The target is a DUF992 domain-containing protein from Betaproteobacteria: MTSTLGLSVNALLISVEDDEGGAAVIEIGGIEVTVMDCLGYGTSKQPYPKVGAVFEARFTCLFDDGTPTDWLTVFGGNPQQQQRLEPTGIWSYRAYGKLVSGSNPDDGLLADCGGPLIPLPIDVNGGENIGSFVAFNIMRLSVWRA

The starting binder is an antibody Fv: VH: QVQLVQSGAEVKKPGSSVKVSCKASGGTFRFGPFSWVRQAPGQGLEWMGWIDPFDGKTNYAQKFQGRVIITADESSNTAYMELNSLKSEDTAVYYCAKGDEEDAAKYGYEYYYGLSIWGQGTMVTVSS VL: DIVLTQTPLSLPVSLGDQASISCRSSQSLLGSFGINALHWYLQKPGQSPKLLIYKASKRASGVPDRFSGSGSGTDFTLKISRVEAEDLGVYFCSQDTYSSPSTFGAGTKLELK

Predicted starting complex, target first:
């Protein structure tokens, strides 16, 4: 495990858009994922990765447009116990994941979505939910250099 | 550390407009919304609106809808708040504020986590 | 718009007292994954507001552990276990649910008796 909150995964940088606010395509475990490119931001001193290079990646999410999430549908939405991201837009997904522990249970849980580790803000009963399968929407998935 | 530096104080006449700038330093301009909050003398805080500089999406408080324009210029790392048709009750300190990118990266979420970075405020006085 | 009602509006204390400030929302502030989108700020005279508590109960960086937040949905509380002189000022609750404009409570002035 790498950090106290945002666990990183190794990702291959496949492509980036030239425009500000563009998309990047990364590969994790052989699966391509399109994300909002935040690789030049944050307090990491690591240089912007070259296309074709492997780098440590962290993710942030905008989960919804402010409509309250029905907590029960998150846990009930993955009866087939899938771990994947299903595209619903350029960097938007229906995510299917297995809850795993982060570095500190009080800081939330991660959803393992078949490679990408998606941080979830589940503060109450987080430990009781480890190993559960969930499904949820991601409106915007962003990538950072860890 | 991210810092927000605002333009200087202004004195305006009723019916005119004001445009306050907020320059970010420390590399956080593209991540997370810039919010504008004002405070009339002796009064509480009043949220005006925000802009997400990544895609230009804005959200305005209903009270200011039609009078406020919030913009962002990524080439200069500067957000702007323009308030039109000024009245004496618009006399206030105007703040820009945003969440710290380190907090967003730490918690994985772009919104809903409070305003930890504040500009120094810009006093706008509207008087005849 | 979501209305936040703070009580009391003025809270006179002696140093070392416990202080408690209430914030009640006109609508539930539960958002994605059970996040309460309610935050607490302290503003000292002549200063910009300072974030104390985010997501109802989490202390911002550098905030002493004598500050605690609690509550969910519509009813929230900020507590100070032992008031110090540096804690005096005006406390605001705030909400930032994405679907509605953000709002602030009217403020609670914490002041010496």
């Amino acid at each position: 495990m790498t950090s106290t909150l945002g666990l990183s995964v190794n990702a291959l940088l496949i492509s980036v858009e030239d425009d500000e606010g563009g998309a990047a395509v990364i590969e994790i475990g052989g699966i391509e994922v399109t994300v909002m490119d935040c690789l030049g931001y944050g307090t990491s001193k690591q240089p912007y990765p070259k296309v074709g290079a492997v780098f440590e990646a962290r993710f942030t999410c905008l989960f919804d447009d402010g409509t309250p999430t029905d907590w029960l549908t998150v846990f009930g939405g993955n009866p087939q116990q899938q771990q994947r991201l299903e595209p619903t837009g350029i960097w938007s997904y229906r995510a299917y994941g297995k809850l795993v522990s982060g570095s500190n249970p009080d800081d939330g849980l991660l959803a393992d979505c078949g490679g990408p580790l998606i941080p979830l803000p589940i503060d109450v009963n987080g430990g009781e939910n480890i190993g559960s399968f969930v499904a949820f929407n991601i409106m915007r998935l962003s990538v950072w250099r860890a | 550390q991210v810092q927000l530096v605002q333009s200087g104080a202004e004195v305006k006449k009723p019916g005119s407009s004001v445009k306050v700038s907020c320059k970010a330093s420390g590399g956080t301009f593209r991540f997370g919304p810039f919010s504008w909050v004002r405070q009339a003398p002796g009064q509480g805080l009043e949220w005006m609106g925000w802009i997400d500089p990544f895609d230009g999406k804005t959200n305005y408080a209903q009270k200011f809808q039609g009078r406020v324009i919030i913009t962002a210029d990524e080439s200069s790392n500067t957000a702007y708040m323009e308030l039109n048709s000024l009245k004496s009750e618009d006399t206030a300190v105007y703040y820009c504020a945003k969440g710290d990118e380190e907090d967003a990266a730490k918690y994985g979420y772009e919104y809903y986590y409070g305003l930890s970075i504040w500009g120094q405020g810009t006093m706008v006085t509207v008087s005849s | 718009d979501i209305v936040l009602t703070q009580t009391p509006l003025s809270l006179p204390v002696s140093l070392g007292d416990q202080a408690s400030i209430s914030c009640r929302s006109s609508q539930s502030l539960l958002g994605s994954f059970g996040i309460n989108a309610l935050h607490w700020y302290l503003q000292k005279p002549g200063q910009s507001p300072k974030l104390l508590i985010y997501k109802a109960s989490k202390r911002a960086s550098g905030v002493p552990d004598r500050f605690s937040g609690s509550g969910s949905g519509t009813d929230f509380t900020l507590k100070i276990s032992r008031v110090e002189a540096e804690d005096l000022g005006v406390y605001f609750c705030s909400q930032d649910t994405y679907s509605s404009p953000s709002t602030f409570g009217a403020g609670t002035k914490l002041e010496l008796k």

HC and LC mark the binder's heavy and light chains, each numbered sequentially; residues without a prefix belong to the target. Structures and mutation effects alike come from computational prediction, not measurement.

The site centres on a target strand, where HC G108 and HC E110 of CDR-H3 form backbone hydrogen bonds with C61. On one side, HC Y109 and LC F33 share a hydrophobic patch around F63, L120 and P121. On the other, R140 forms salt bridges with HC D52, HC D55 and HC E110, while CDR-H1 reaches Y41 and W144. Each round starts from the baseline, the best design so far.

## Round 1: HC 54, 108 and 110

With F to W at HC position 54, G to T at HC 108 and E to L at HC 110, predicted binding is weaker than the baseline's. The original residues rest against G21 and M36, pair with C61 and engage R140. The variant cannot be placed reliably, and the three effects cannot be separated.

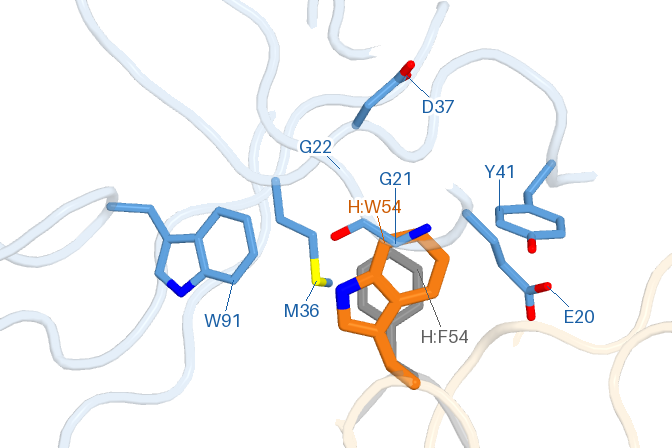
F to W at HC 54 near G21 and M36, laid onto the earlier pose, with the old side chain gray, the new orange and target residues blue. Only one of the repeated predictions is pictured each time, with dashes for its possible hydrogen bonds; the text follows the consensus of the predictions, so the two can differ.

## Round 2: HC 112

The predicted effect of Y to V at HC position 112 is probably unfavorable, so tyrosine stays. This CDR-H3 residue only grazes D64 and G66, and the variant's pose is uncertain, so the contacts offer little explanation.

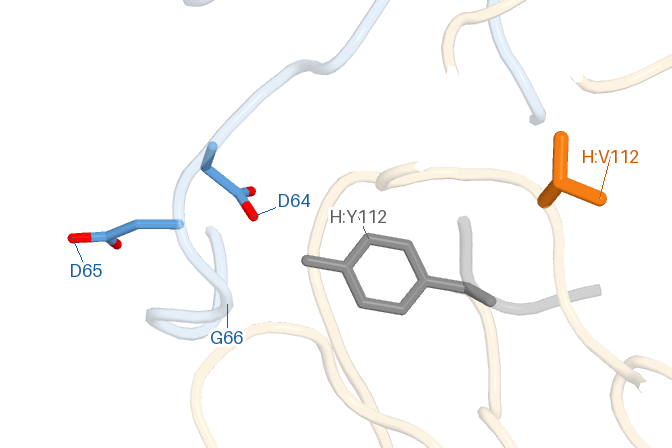
Y to V at HC 112 near D64, D65 and G66, laid onto the earlier pose.

## Round 3: HC 110

E to Q at HC position 110 gives a worse predicted binder. Glutamate bridges to R140 and hydrogen-bonds to S142; glutamine keeps its shape but drops the charge. No dependable pose emerges, but the likely cost is giving up a salt bridge with nothing in return.

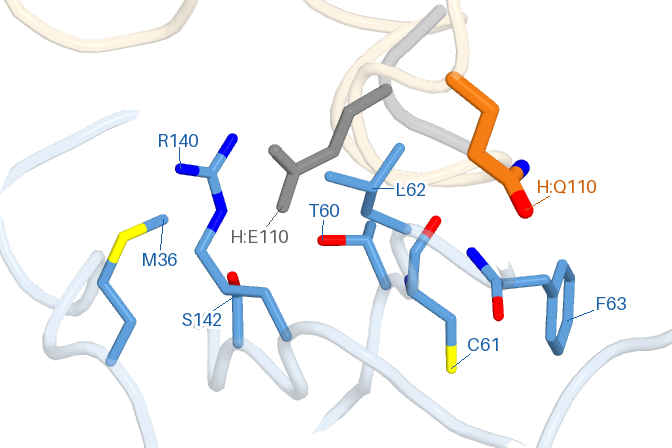
E to Q at HC 110 near C61, R140 and S142, laid onto the earlier pose.

## Round 4: HC 28

With T to F at HC position 28, modelled binding is stronger than the baseline's. Threonine has no lasting contact, whereas phenylalanine lies against Y41. Burying aromatic surface between CDR-H1 and this target loop apparently outweighs losses elsewhere, including hydrogen bonds to R58 and S142. The mutation is kept.

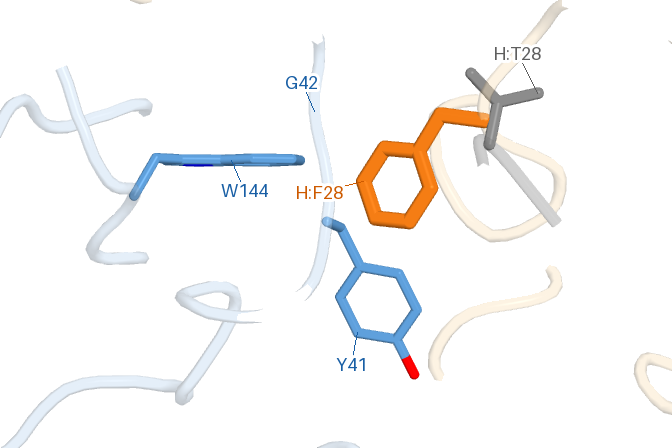
T to F at HC 28, with Y41, G42 and W144.

## Round 5: HC 28, LC 33 and 97

Together, F to W at HC position 28, F to Y at LC 33 and T to N at LC 97 are predicted to be unfavorable. The pose shifts. Tryptophan reaches beyond Y41 to E20 and M36, but LC N97 loses D65, and LC Y33 leaves the hydrophobic patch to hydrogen-bond with D64. That patch may tolerate a hydroxyl poorly, though this is not tested alone.

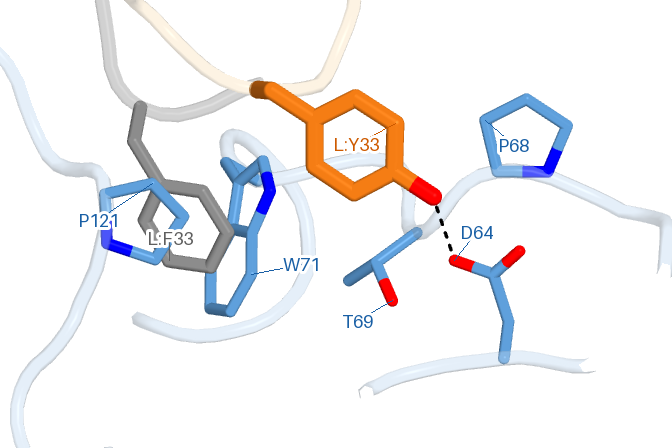
F to Y at LC 33 near D64, P68 and W71, with the old binder laid onto the new pose.

## Round 6: HC 31

F to I at HC position 31 brings essentially no change in predicted binding. Isoleucine retains W144 and adds M36, suggesting that an aliphatic side chain serves about as well as a ring here. The baseline keeps phenylalanine.

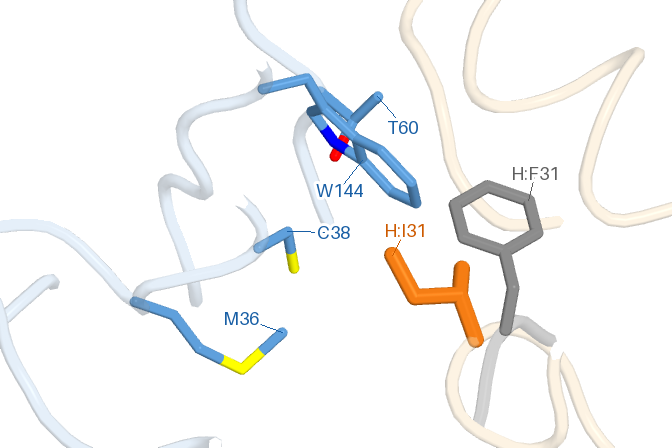
F to I at HC 31, with M36 and W144.

## Round 7: HC 28 and 106, LC 97

With F to T at HC position 28, K to G at HC 106 and T to V at LC 97, expected binding is weaker than the baseline's. These positions lose their respective contacts with Y41, T4 and D65, and in the shifted pose HC E110 no longer pairs with C61. Undoing round 4 plausibly accounts for some of the decline.

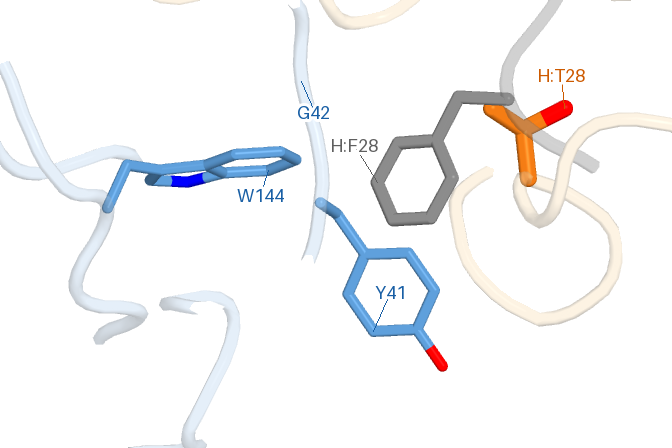
F to T at HC 28, with Y41, G42 and W144.

## Round 8: HC 28, 30 and 108

The computed effect of F to K at HC position 28, R to Y at HC 30 and G to L at HC 108 is strongly unfavorable. The first two replace partners of Y41, and the third adds bulk where the backbone meets C61. Crowding there is plausible, but with no reliable pose the cause remains open.

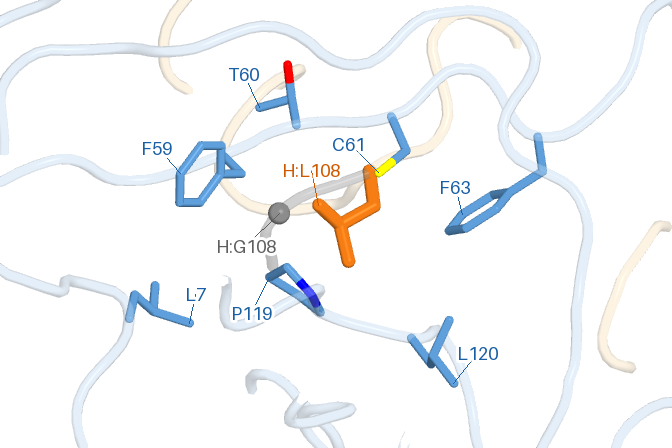
G to L at HC 108, with F59, C61 and P119.

## Round 9: HC 111

Y to N at HC position 111 gives a better predicted binder and a new baseline. Tyrosine by now only brushes D65, while asparagine sits against F63 and hydrogen-bonds to its backbone. The short amide seems to extend CDR-H3's hold along the strand. LC S32 also gains hydrogen bonds to D65.

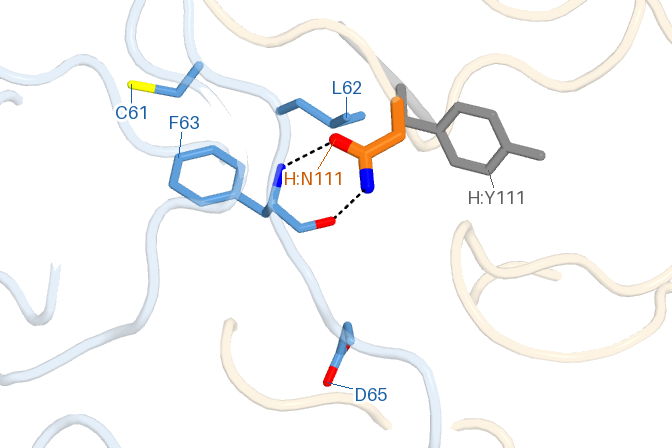
Y to N at HC 111, with F63 and D65.

## Round 10: LC 32

With S to Y at LC position 32, predicted binding is about the same as the baseline's. This CDR-L1 position trades hydrogen bonds to D65 and T69 for packing against F63, D64, V74 and F136, plus a bond to the N137 backbone. The exchange appears even, and serine stays.

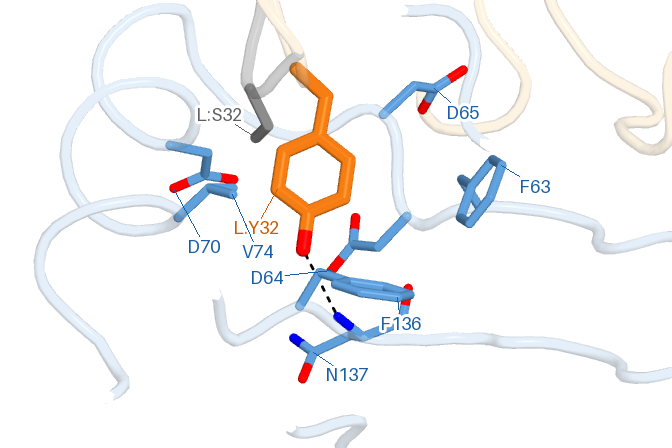
S to Y at LC 32, with F63, V74, F136 and N137.

## Round 11: LC 32 again

S to N at LC position 32 is predicted to be neutral and is not kept. Asparagine merely skims D64 and T69, while LC Y98 gains a backbone hydrogen bond to D65. The serine's bonds again look replaceable.

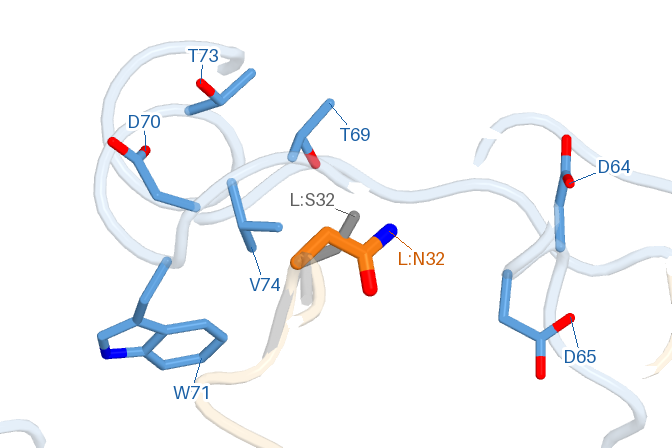
S to N at LC 32, with D64, D65 and T69.

## Round 12: HC 105 and 110, LC 97

A to I at HC position 105, E to W at HC 110 and T to S at LC 97 give a better predicted binder. Where alanine hardly reaches R58, isoleucine bonds to it through the backbone and leans on W144. Tryptophan gives up the R140 salt bridge but keeps the C61 pairing, covers T60 and W144, and hydrogen-bonds to T60. Serine replaces packing at D65 and G66 with a hydrogen bond to D65.

The broad indole may repay the lost charge in a way glutamine cannot, although no single mutation can take the credit. All three enter the baseline.

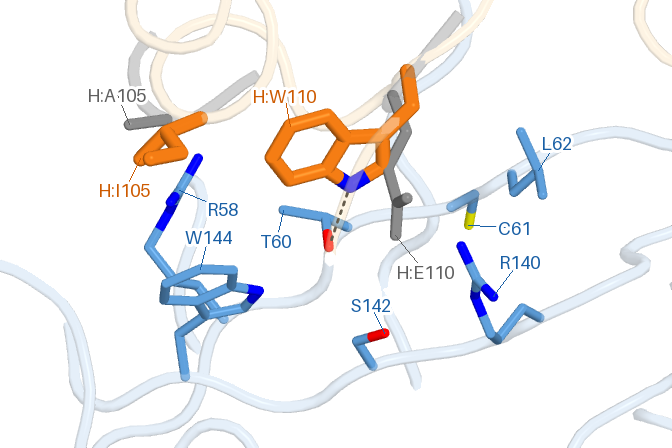
E to W at HC 110 and A to I at HC 105, with R58, T60, R140 and W144.

## Round 13: HC 111, LC 31 and 98

With N to H at HC position 111, G to A at LC 31 and Y to W at LC 98, modelled binding is far weaker than the baseline's. Histidine loses F63, alanine loses glycine's faint contacts around D70, and tryptophan meets P68 instead of L62 and D65. The binder shifts and HC G108 unpairs from C61, perhaps because the larger residues do not all fit.

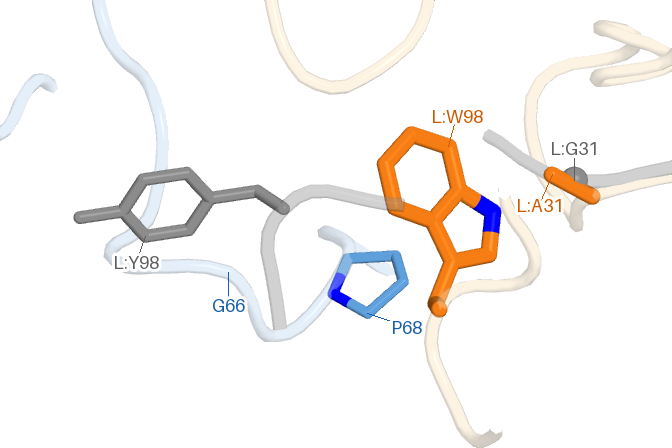
Y to W at LC 98 and G to A at LC 31, with G66 and P68 and the old binder laid onto the new pose.

## Round 14: HC 105, 106 and 111

The expected effect of I to A at HC position 105, K to S at HC 106 and N to Y at HC 111 is strongly unfavorable. As the pose moves, HC 105 loses its R58 bond and W144 packing, and HC 111 releases F63. These reversions may matter more than the lysine's glancing contacts, but none is isolated here.

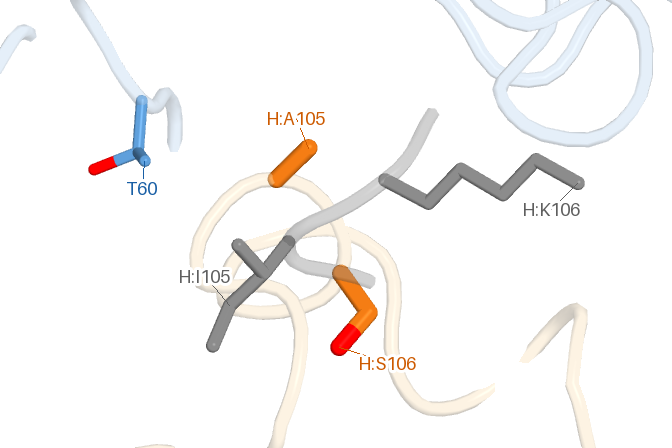
I to A at HC 105 and K to S at HC 106, with T60 and the old binder laid onto the new pose.

## Round 15: HC 109

Y to E at HC position 109 gives a far worse predicted binder. Glutamate still touches F63 and P121 but loses L120, and neighbouring HC W110 lets go of T60 and C61. A carboxylate is probably costly to bury in this patch, and the disturbance seems to spread to the strand pairing.

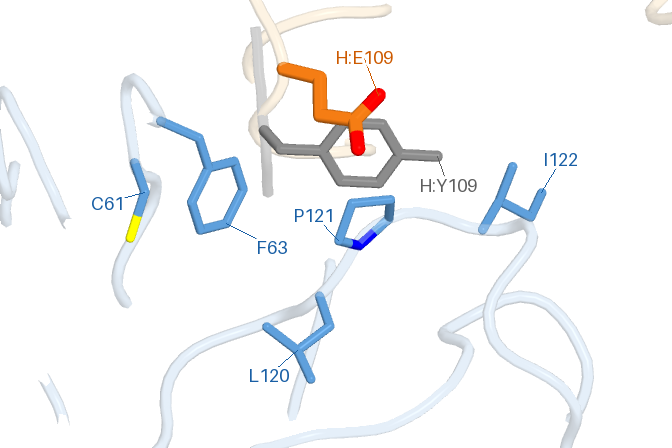
Y to E at HC 109, with F63, L120 and P121.

## What the target wants

The best design comes from round 12 and is predicted to bind far better than the start. It carries the new residues HC F28, HC I105, HC W110, HC N111 and LC S97: VH: QVQLVQSGAEVKKPGSSVKVSCKASGGFFRFGPFSWVRQAPGQGLEWMGWIDPFDGKTNYAQKFQGRVIITADESSNTAYMELNSLKSEDTAVYYCAKGDEEDAIKYGYWNYYGLSIWGQGTMVTVSS VL: DIVLTQTPLSLPVSLGDQASISCRSSQSLLGSFGINALHWYLQKPGQSPKLLIYKASKRASGVPDRFSGSGSGTDFTLKISRVEAEDLGVYFCSQDSYSSPSTFGAGTKLELK

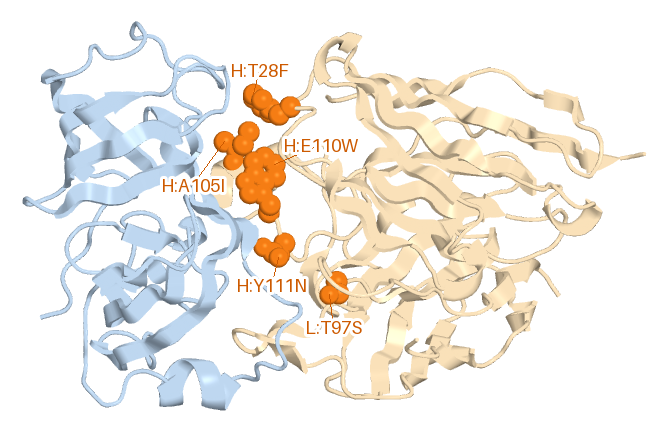
The final complex, with the target pale blue, the binder pale orange and side chains that differ from the start as orange spheres.

The predictions favor a CDR-H3 laid along the R58–F63 strand, with HC G108 and HC W110 pairing with C61 and a short amide at HC 111 bonding to the F63 backbone. They favor aromatic rings on both flanks: HC Y109 and LC F33 on the F63, L120 and P121 patch, and HC F28 on Y41. Hydrophobic bulk at HC 105 and 110 against W144, with serine at LC 97 bonding to D65, is favored as a set. HC 31 accepts either hydrophobic residue tried, and LC 32 tolerates serine, asparagine or tyrosine.

The predictions argue against a negative charge at HC 109 and against removing the charge at HC 110 without compensating contacts. Larger residues at HC 108 and a hydroxyl at LC 33 also look risky, though that evidence comes only from combined mutations.